# Antibody variants against a bacterial ABM domain-containing protein

The target, an ABM domain-containing protein: MSQPIYVTAKFRIKTEKLSEANALMQNLITKTLQNEENCISYTYLKNNNVENEFTSFEIWKDADAEANHWTTSHIAEALKQLPEMLETEPEINKWNRI

The starting antibody Fv, with each chain numbered sequentially: VH: EVQLVQSGAEVKKPGASVKVSCKASGYFGYPSDIYWVRQAPGQGLEWIGEIWPGNGETNFNEKFKSRATLTVDTSTSTAYLELSSLRSEDTAVYYCARMFLTSYWGQGTLVTVSS VL: DIQMTQSPSSLSASVGDRVTITCKASQNVDSKLAWFQQKPGKAPKGLIYSASSLQSGVPSRFSGSGSGTDFTLTISSLQPEDFATYYCQQDYDDPMTFGQGTKVEIK

Structure prediction before any mutation:
């Protein structure tokens, strides 16, 4: 009934926190895919030209699945750790397939 | 542009309750904790508590835990602080704030408690 | 509770002066320390997060340093709009606590 929702969250990590942030991102991939049935795809990508820049690439079954993501404990925990690691506020965009 | 807009000033008698609203406008991109902080006249800042809009989980300064209630209506992007059993010492400006990397503060709501 | 003690409580300075405000935590707060500016009748405005990270839109004359228990806010060349009260705040442990404030006045 509803269309899949694509999401990107682009951000930069403080250089001295790259190792810690990588561990956080890997944990988020694992927890999201294990615990959120309606997550179709969830990963993080590194910018090949900007060492400390990343984006999530996410596919959700529908808008409700994407909204539920934000209620999860693994996201709440990540958002409490992120201020120490982030150089920039995340830029989040939501997309529909054309 | 992100703004937090709070409800107007209130005058209350001791023993009453007050409910202050805090409406987010503009695009945040993602939810973050909403903090409530107060400032008595001529005094510094005092944390009351916080609420996670994702699931409504709260964390309170123990001083206020028995009298404060925090809620969020996600459909209207509005957070609420309710403080009960008011005393004259509760006279203060009450602020809501979003504090992630960049902090955004509401304009404040003056609550005056007088007999 | 983690107590945050600012020094000085007030200071007088002229436009162009370098101003330094310190904040001492009663126990380790790592880098979970923020600085806020507040003008009379206005809400606080964030300046620095994570001890040394400048908030977007804040002039580069503001800088923060320190970790653990000892932190500093520096204004490299004071401007007329910088006369305000400054607060530090820790978010390392509950309850979140603020310093008592440092009032920067025009001389």
């Amino acid at each position: 009934m509803s269309q899949p929702i694509y999401v990107t969250a682009k951000f930069r990590i403080k250089t001295e926190k790259l190792s810690e942030a990588n561990a956080l991102m890997q944990n988020l991939i694992t927890k999201t895919l294990q615990n959120e049935e309606n997550c179709i795809s969830y990963t993080y990508l590194k910018n090949n030209n900007v060492e400390n820049e990343f984006t999530s690439f996410e596919i959700w079954k529908d808008a409700d699945a994407e909204a539920n993501h934000w209620t999860t404990s693994h996201i709440a925990e990540a958002l409490k750790q992120l201020p120490e690691m982030l150089e920039t506020e995340p830029e989040i965009n939501k997309w529909n397939r054309i | 542009e992100v703004q937090l807009v709070q409800s107007g000033a209130e005058v209350k008698k001791p023993g009453a309750s007050v409910k202050v609203s805090c409406k987010a406008s503009g695009y945040f991109g993602y939810p973050s904790d909403i903090y409530w902080v107060r400032q008595a006249p001529g005094q510094g800042l005092e944390w009351i508590g916080e609420i996670w809009p994702g699931n409504g989980e709260t964390n309170f300064n123990e001083k206020f835990k028995s009298r404060a209630t925090l809620t969020v209506d996600t459909s209207t992007s509005t957070a609420y602080l309710e403080l009960s059993s008011l005393r004259s010492e509760d006279t203060a400006v009450y602020y809501c704030a979003r504090m992630f990397l960049t902090s955004y503060w509401g304009q404040g709501t003056l609550v005056t408690v007088s007999s | 509770d983690i107590q945050m003690t600012q020094s000085p409580s007030s200071l007088s300075a002229s436009v162009g002066d370098r101003v330094t405000i310190t904040c001492k935590a009663s126990q380790n707060v790592d880098s979970k320390l923020a600085w806020f500016q507040q003008k009379p009748g206005k809400a606080p405005k964030g300046l620095i997060y994570s001890a040394s990270s400048l908030q977007s839109g804040v002039p580069s004359r503001f800088s923060g340093s320190g970790s653990g228990t000892d932190f500093t806010l520096t204004i490299s060349s004071l401007q007329p709009e910088d006369f305000a009260t400054y607060y530090c705040q820790q978010d390392y442990d509950d309850p979140m606590t603020f310093g008592q404030g440092t009032k920067v006045e025009i001389k």

All structures and outcomes here come from computational prediction, and no binding was measured.

## The heavy loops and the light framework

What happens with heavy Tyr30Val, Phe100Asp and Leu101Ser plus light Tyr49Asn?

Result: Predicted binding is greatly reduced, so the starting design remains the template. The variant cannot be placed reliably. Heavy Tyr30 had covered target Trp70, Pro90 and Ile92, while heavy Phe100 and Leu101 shared target Pro83 and Leu86. Smaller or polar replacements probably leave this hydrophobic surface poorly covered.

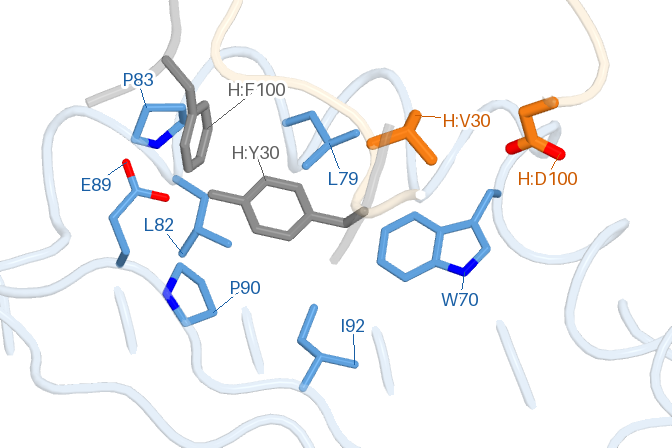
Heavy Tyr30Val and Phe100Asp near target Trp70, Leu79 and Pro83, with old side chains gray, new ones orange and target residues blue. Here and below, any dashes link polar atoms that lie close in one sampled model; the description keeps to bonds found in a majority of the models.

How do heavy Tyr30Lys, Pro31Phe, Gly54Ile and Asn55Ser fare?

Result: The modelled interaction gets weaker, its geometry is uncertain, and the edits are dropped. Heavy Tyr30 and Pro31 both lay against target Trp70, and a flexible, charged lysine may be a poor substitute for a ring there.

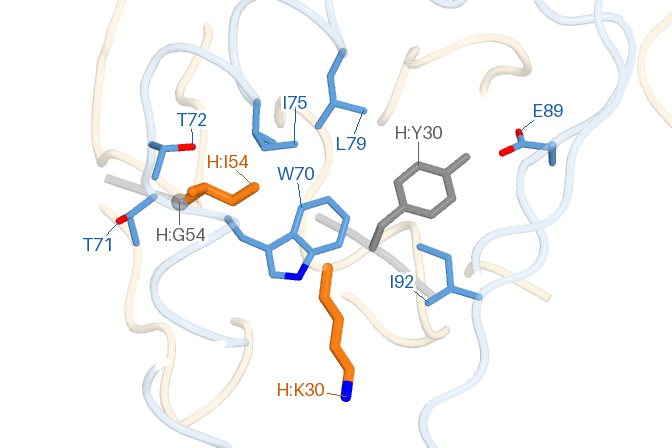
Heavy Tyr30Lys and Gly54Ile, overlaid on the earlier pose, near target Trp70 and Thr71.

What about heavy Tyr27Phe and Arg98Ala with light Tyr49His and Ser53Thr?

Result: This set is computed to be strongly unfavorable and is discarded. No dependable pose emerges. Phenylalanine lacks the hydroxyl that probably linked heavy Tyr27 to the target Ile92 backbone, and alanine removes a positive charge near target Glu89; either could matter.

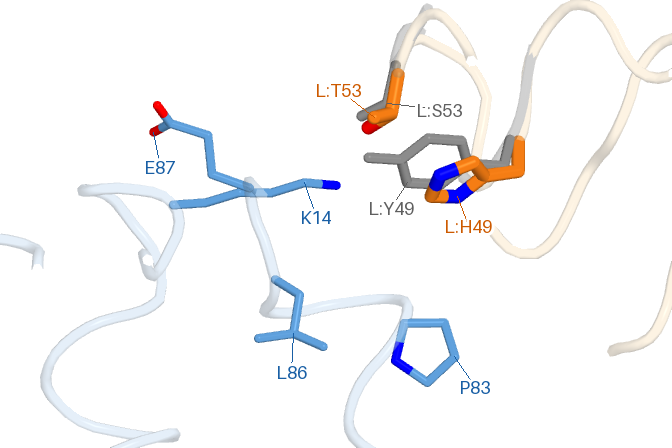
Light Ser53Thr and Tyr49His, overlaid on the earlier pose, near target Lys14 and Leu86.

What follows from heavy Tyr30Phe, Trp52His and Leu101Val?

Result: Predicted binding is improved, and this variant becomes the template. Heavy Phe30 gives up tyrosine's hydrogen bond to target Glu89 but keeps Trp70 and Ile92 and reaches Leu79. Heavy His52 only grazes target Trp70, losing tryptophan's bond to its backbone. Heavy Val101 gains a backbone hydrogen bond with target Glu89, and light Lys32 and Tyr49 bond to the backbone of target Lys80 and Leu86, respectively. Smaller side chains may let the loops settle better, though no edit can take sole credit.

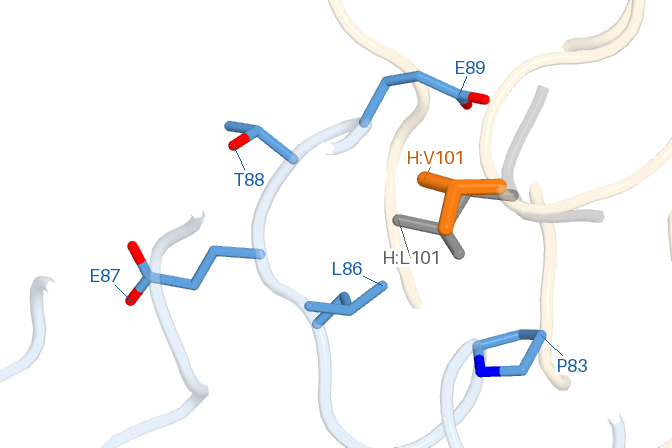
Heavy Leu101Val beside target Pro83, Leu86 and Glu89.

What does light Tyr49Arg do alone?

Result: The modelled interaction gets stronger, and the edit joins the template. This framework position trades hydrogen bonds with the backbone of target Leu86 and Glu87 for bonds with that of Pro83 and Leu86, and light Ser50 gains one to target Glu84. Arginine suits backbone carbonyls, which may offset its like charge near target Lys14 and the loss of the light Lys32 and Ser53 bonds.

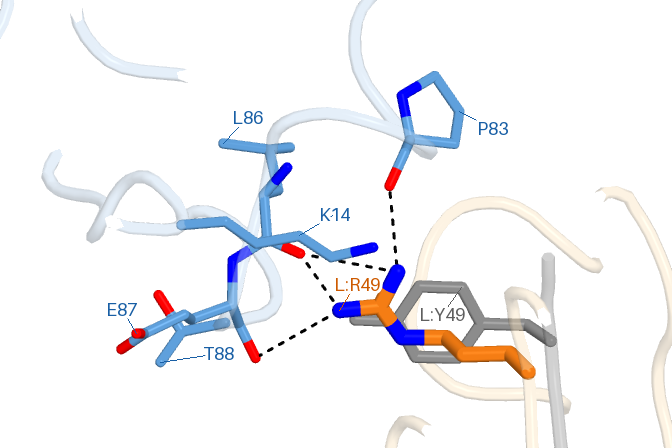
Light Tyr49Arg near target Lys14, Pro83 and Leu86.

## The surface from target Trp70 to Pro90

How does the template respond to heavy Phe28Ile and Val101Ala with light Lys32Gly and Ser50Lys?

Result: By the model, this variant is far less likely to bind, so the template stands. Its placement is unresolved. Alanine offers target Leu86 less surface, glycine removes the side chain touching target Glu84, and light Lys50 could repel target Lys14, formerly the serine's partner.

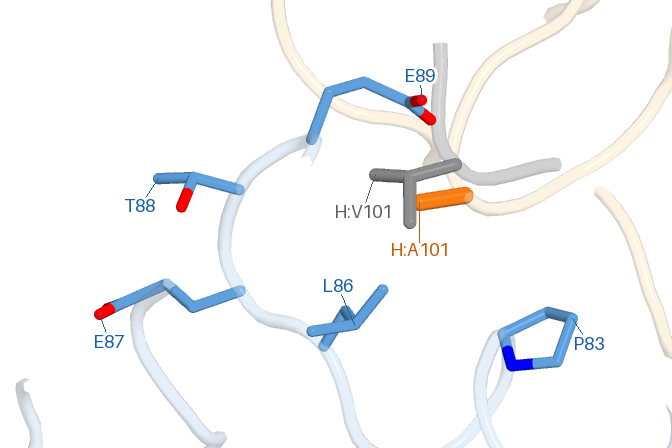
Heavy Val101Ala near target Leu86, Thr88 and Glu89.

What comes of heavy His52Leu, Gly54Asp, Phe100Leu and Val101Ile?

Result: Predicted binding is sharply reduced, with no trustworthy pose, and none is kept. Heavy Phe100, in CDR-H3, had spanned target Leu79, Leu82, Pro83, Leu86 and Pro90. Leucine is also hydrophobic but may be too small for that patch.

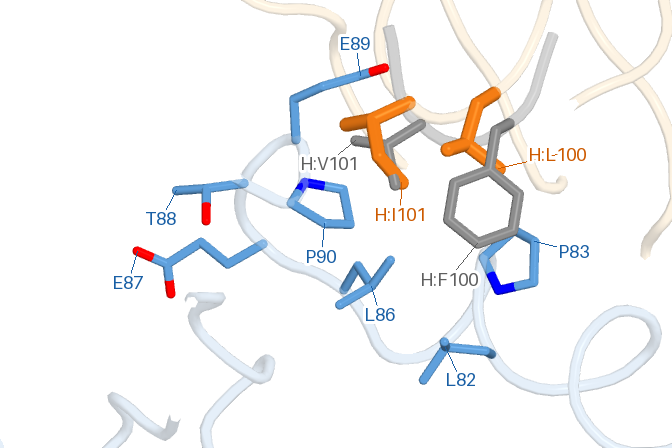
Heavy Val101Ile and Phe100Leu near target Pro83, Leu86 and Pro90.

What is the effect of heavy Gly54Val alone?

Result: The edit is computed to be unfavorable and is set aside. In CDR-H2, glycine only brushed target Trp70 and Thr71, whereas valine rests against Thr71. That added contact does not explain the decline.

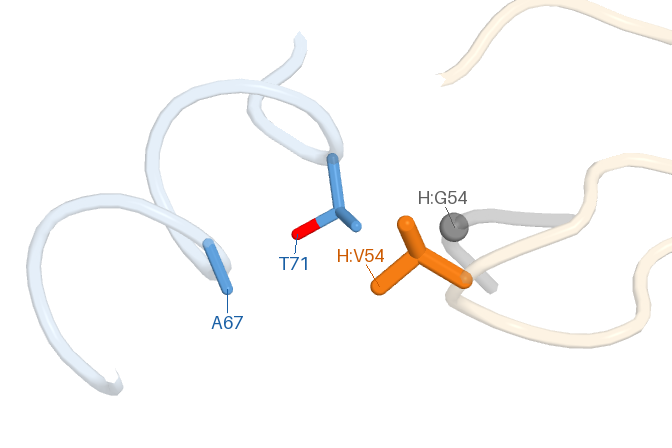
Heavy Gly54Val near target Ala67 and Thr71, with the old binder overlaid on the new pose.

Where do heavy Phe30Trp, Phe100Leu and Tyr104Phe plus light Lys32His lead?

Result: The modelled interaction gets much weaker, and the template stays. Heavy Trp30 loses target Leu79, and heavy Leu100 loses both Leu79 and Leu82. New contacts, including heavy Pro31 with target Leu79 and heavy Phe104 with target Glu89, apparently do not compensate.

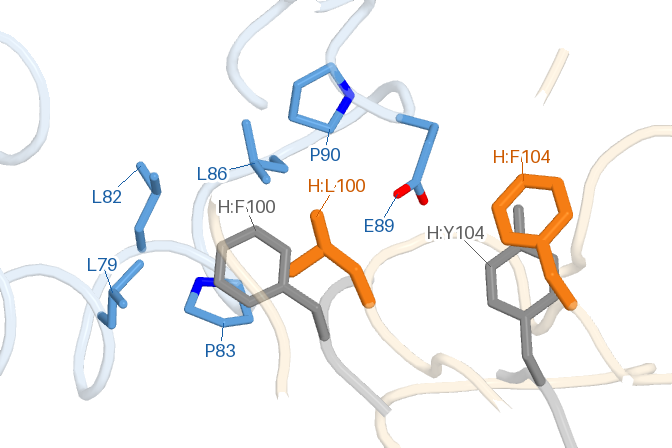
Heavy Phe100Leu and Tyr104Phe near target Leu79, Leu82 and Glu89.

And heavy Asn55Glu and Val101Tyr with light Arg49Tyr?

Result: The model makes binding far less likely, and the variant is dropped. It has no reliable pose, but tyrosine may be too bulky where heavy Val101 fitted against target Leu86, Thr88 and Glu89.

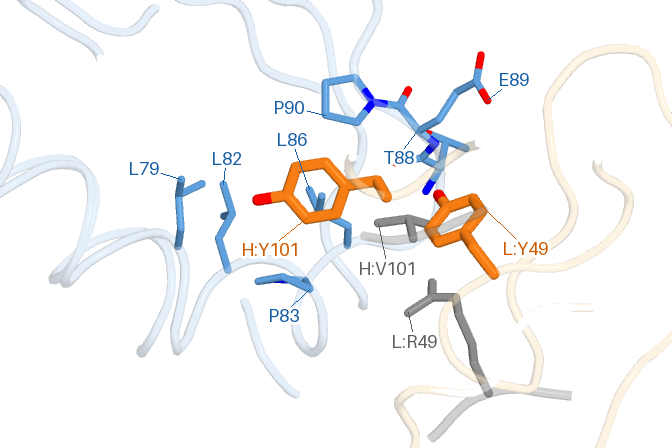
Heavy Val101Tyr and light Arg49Tyr near target Pro83, Leu86 and Glu89.

## CDR-H1 and the neighboring loops

What does heavy Gly29Asn do by itself?

Result: Predicted binding is essentially unchanged, so the template keeps glycine. Where glycine skimmed target Trp70 and Lys94, asparagine lies against Ile92 and hydrogen-bonds to its backbone. The new bond may only repay the cost of shedding water.

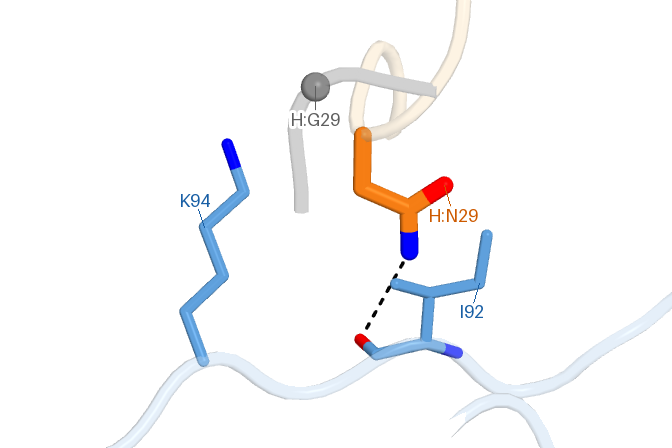
Heavy Gly29Asn beside target Ile92 and Lys94.

How do heavy Gly29Pro, Phe30Ser, Phe100Leu and Val101Leu compare?

Result: They are computed to be highly unfavorable and are not retained. The pose is uncertain. Both rings that met target Leu79 are gone, probably stripping away much of the hydrophobic contact, and proline may also distort CDR-H1.

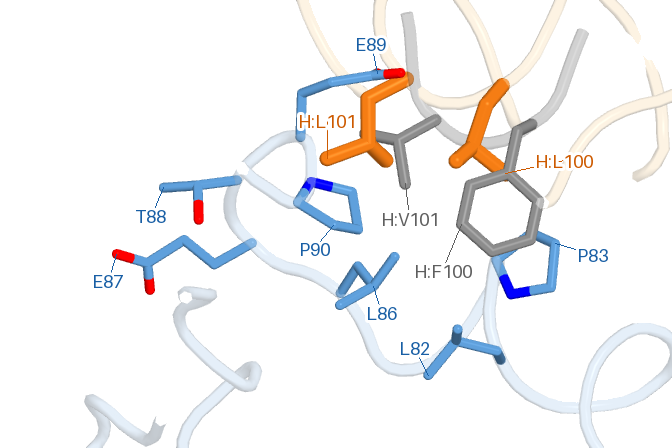
Heavy Val101Leu and Phe100Leu near target Pro83, Leu86 and Glu89.

What happens with heavy Gly54Thr, Val101Arg and Thr102Asn plus light Arg49Lys?

Result: The modelled interaction weakens greatly, leaving the template as it is. No convincing placement is found. Heavy Val101 and Thr102 both made backbone hydrogen bonds with target Glu89, and a long arginine could disrupt that close approach despite its complementary charge.

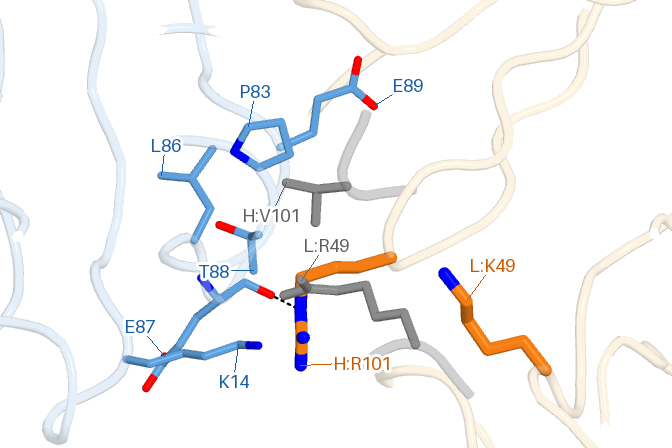
Heavy Val101Arg and light Arg49Lys near target Lys14, Leu86 and Glu89.

What about heavy Ser32Leu alone?

Result: Predicted binding is reduced, and serine stays. It had no lasting target contact, whereas leucine reaches target Leu79, and light Ser53 regains its bond to target Lys14. These gains leave the outcome unexplained.

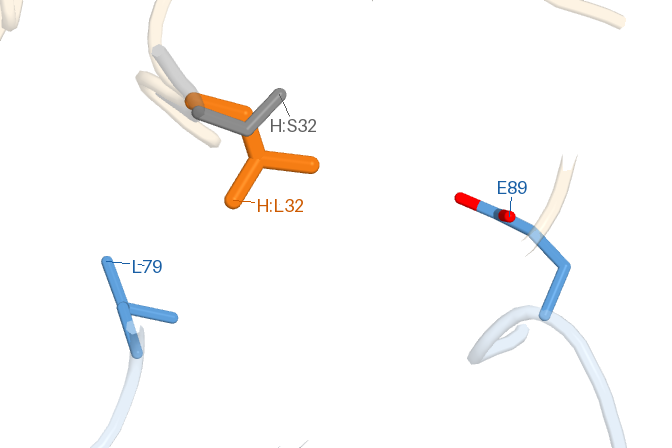
Heavy Ser32Leu near target Leu79 and Glu89.

What follows from heavy Pro31Ile, Asn55Phe and Phe100Trp with light Lys32Tyr?

Result: This variant is much less likely to bind, by the model, and is discarded. Heavy Trp100 keeps phenylalanine's partners and bonds to the target Leu79 backbone, while heavy Tyr27 gains bonds to target Glu66 and Trp70. However, heavy Phe30 loses target Trp70, Leu79 and Ile92, and light Tyr32 loses target Glu84. The added bulk may displace an important anchor.

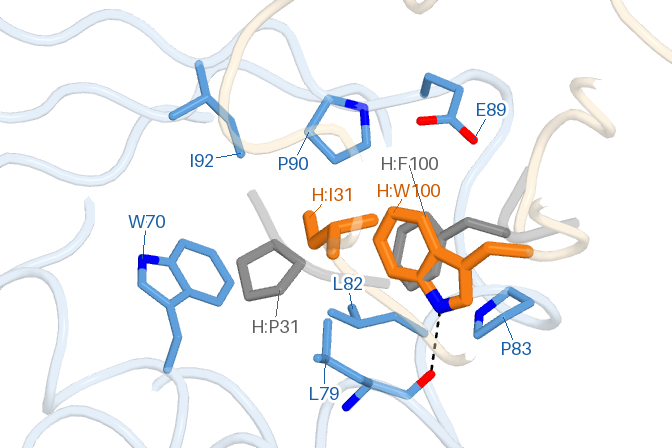
Heavy Phe100Trp and Pro31Ile near target Trp70, Leu79 and Ile92.

How do heavy Gly29Asn, Ser32Leu and Gly54Val fare with light Arg49Tyr?

Result: Predicted binding is improved, making this the new template. Heavy Asn29 bonds to the target Ile92 backbone, heavy Leu32 meets target Leu79, and heavy Val54 touches target Ala67 as well as Thr71. Light Tyr49 keeps the bond to target Leu86 without placing a positive charge beside Lys14. Heavy His52 and light Lys32 gain bonds to the backbone of target Trp70 and Lys80, respectively, although heavy Val101 loses its bond to target Glu89.

Individually, these heavy edits were neutral or unfavorable, and arginine had outperformed tyrosine. Their effects seem to depend on one another, perhaps through a small shift in how the antibody sits.

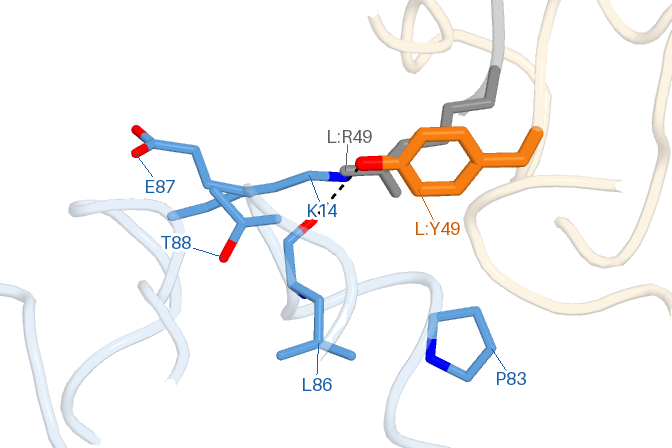
Light Arg49Tyr near target Lys14, Pro83 and Leu86.

## The whole interface

That variant is the best overall, with a confidently modelled interface and predicted binding far above the start. It carries heavy Gly29Asn, Tyr30Phe, Ser32Leu, Trp52His, Gly54Val and Leu101Val, with the original light chain.

Its sequence: VH: EVQLVQSGAEVKKPGASVKVSCKASGYFNFPLDIYWVRQAPGQGLEWIGEIHPVNGETNFNEKFKSRATLTVDTSTSTAYLELSSLRSEDTAVYYCARMFVTSYWGQGTLVTVSS VL: DIQMTQSPSSLSASVGDRVTITCKASQNVDSKLAWFQQKPGKAPKGLIYSASSLQSGVPSRFSGSGSGTDFTLTISSLQPEDFATYYCQQDYDDPMTFGQGTKVEIK

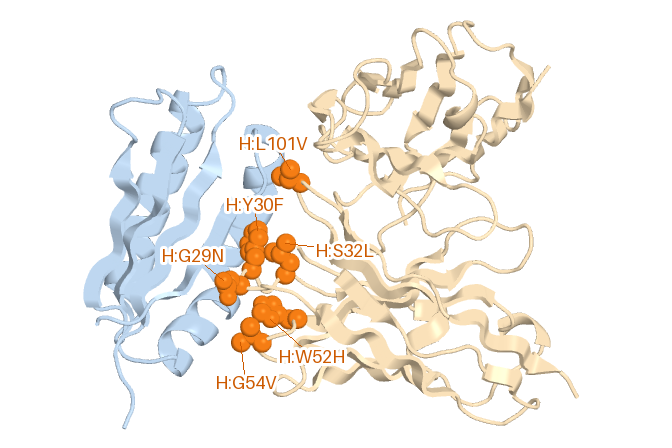
The final complex, with the target pale blue, the binder pale orange and side chains differing from the start as orange spheres.

The predictions favor phenylalanine at heavy 30, over target Trp70, Leu79, Pro90 and Ile92, and at heavy 100, over the patch from target Leu79 to Pro90. They favor a compact hydrophobic valine at heavy 101, against target Pro83 and Leu86. Heavy Leu32 and Val54 extend the nonpolar contact, but are favored only together with heavy Asn29 and light Tyr49.

Polar groups surround this core. Heavy Arg98 forms a salt bridge with target Glu89, which also bonds to the heavy Thr102 backbone, and light Ser53 bonds to target Lys14. Heavy Asn29 and His52 and light Lys32, Tyr49 and Ser50 hydrogen-bond to the target's backbone.

The predictions argue against small or charged replacements at heavy 30, 100 and 101, and against much bulkier ones, though these were tested only alongside other edits. They also caution against judging an edit by its added contacts, since its value depends on the rest of the interface.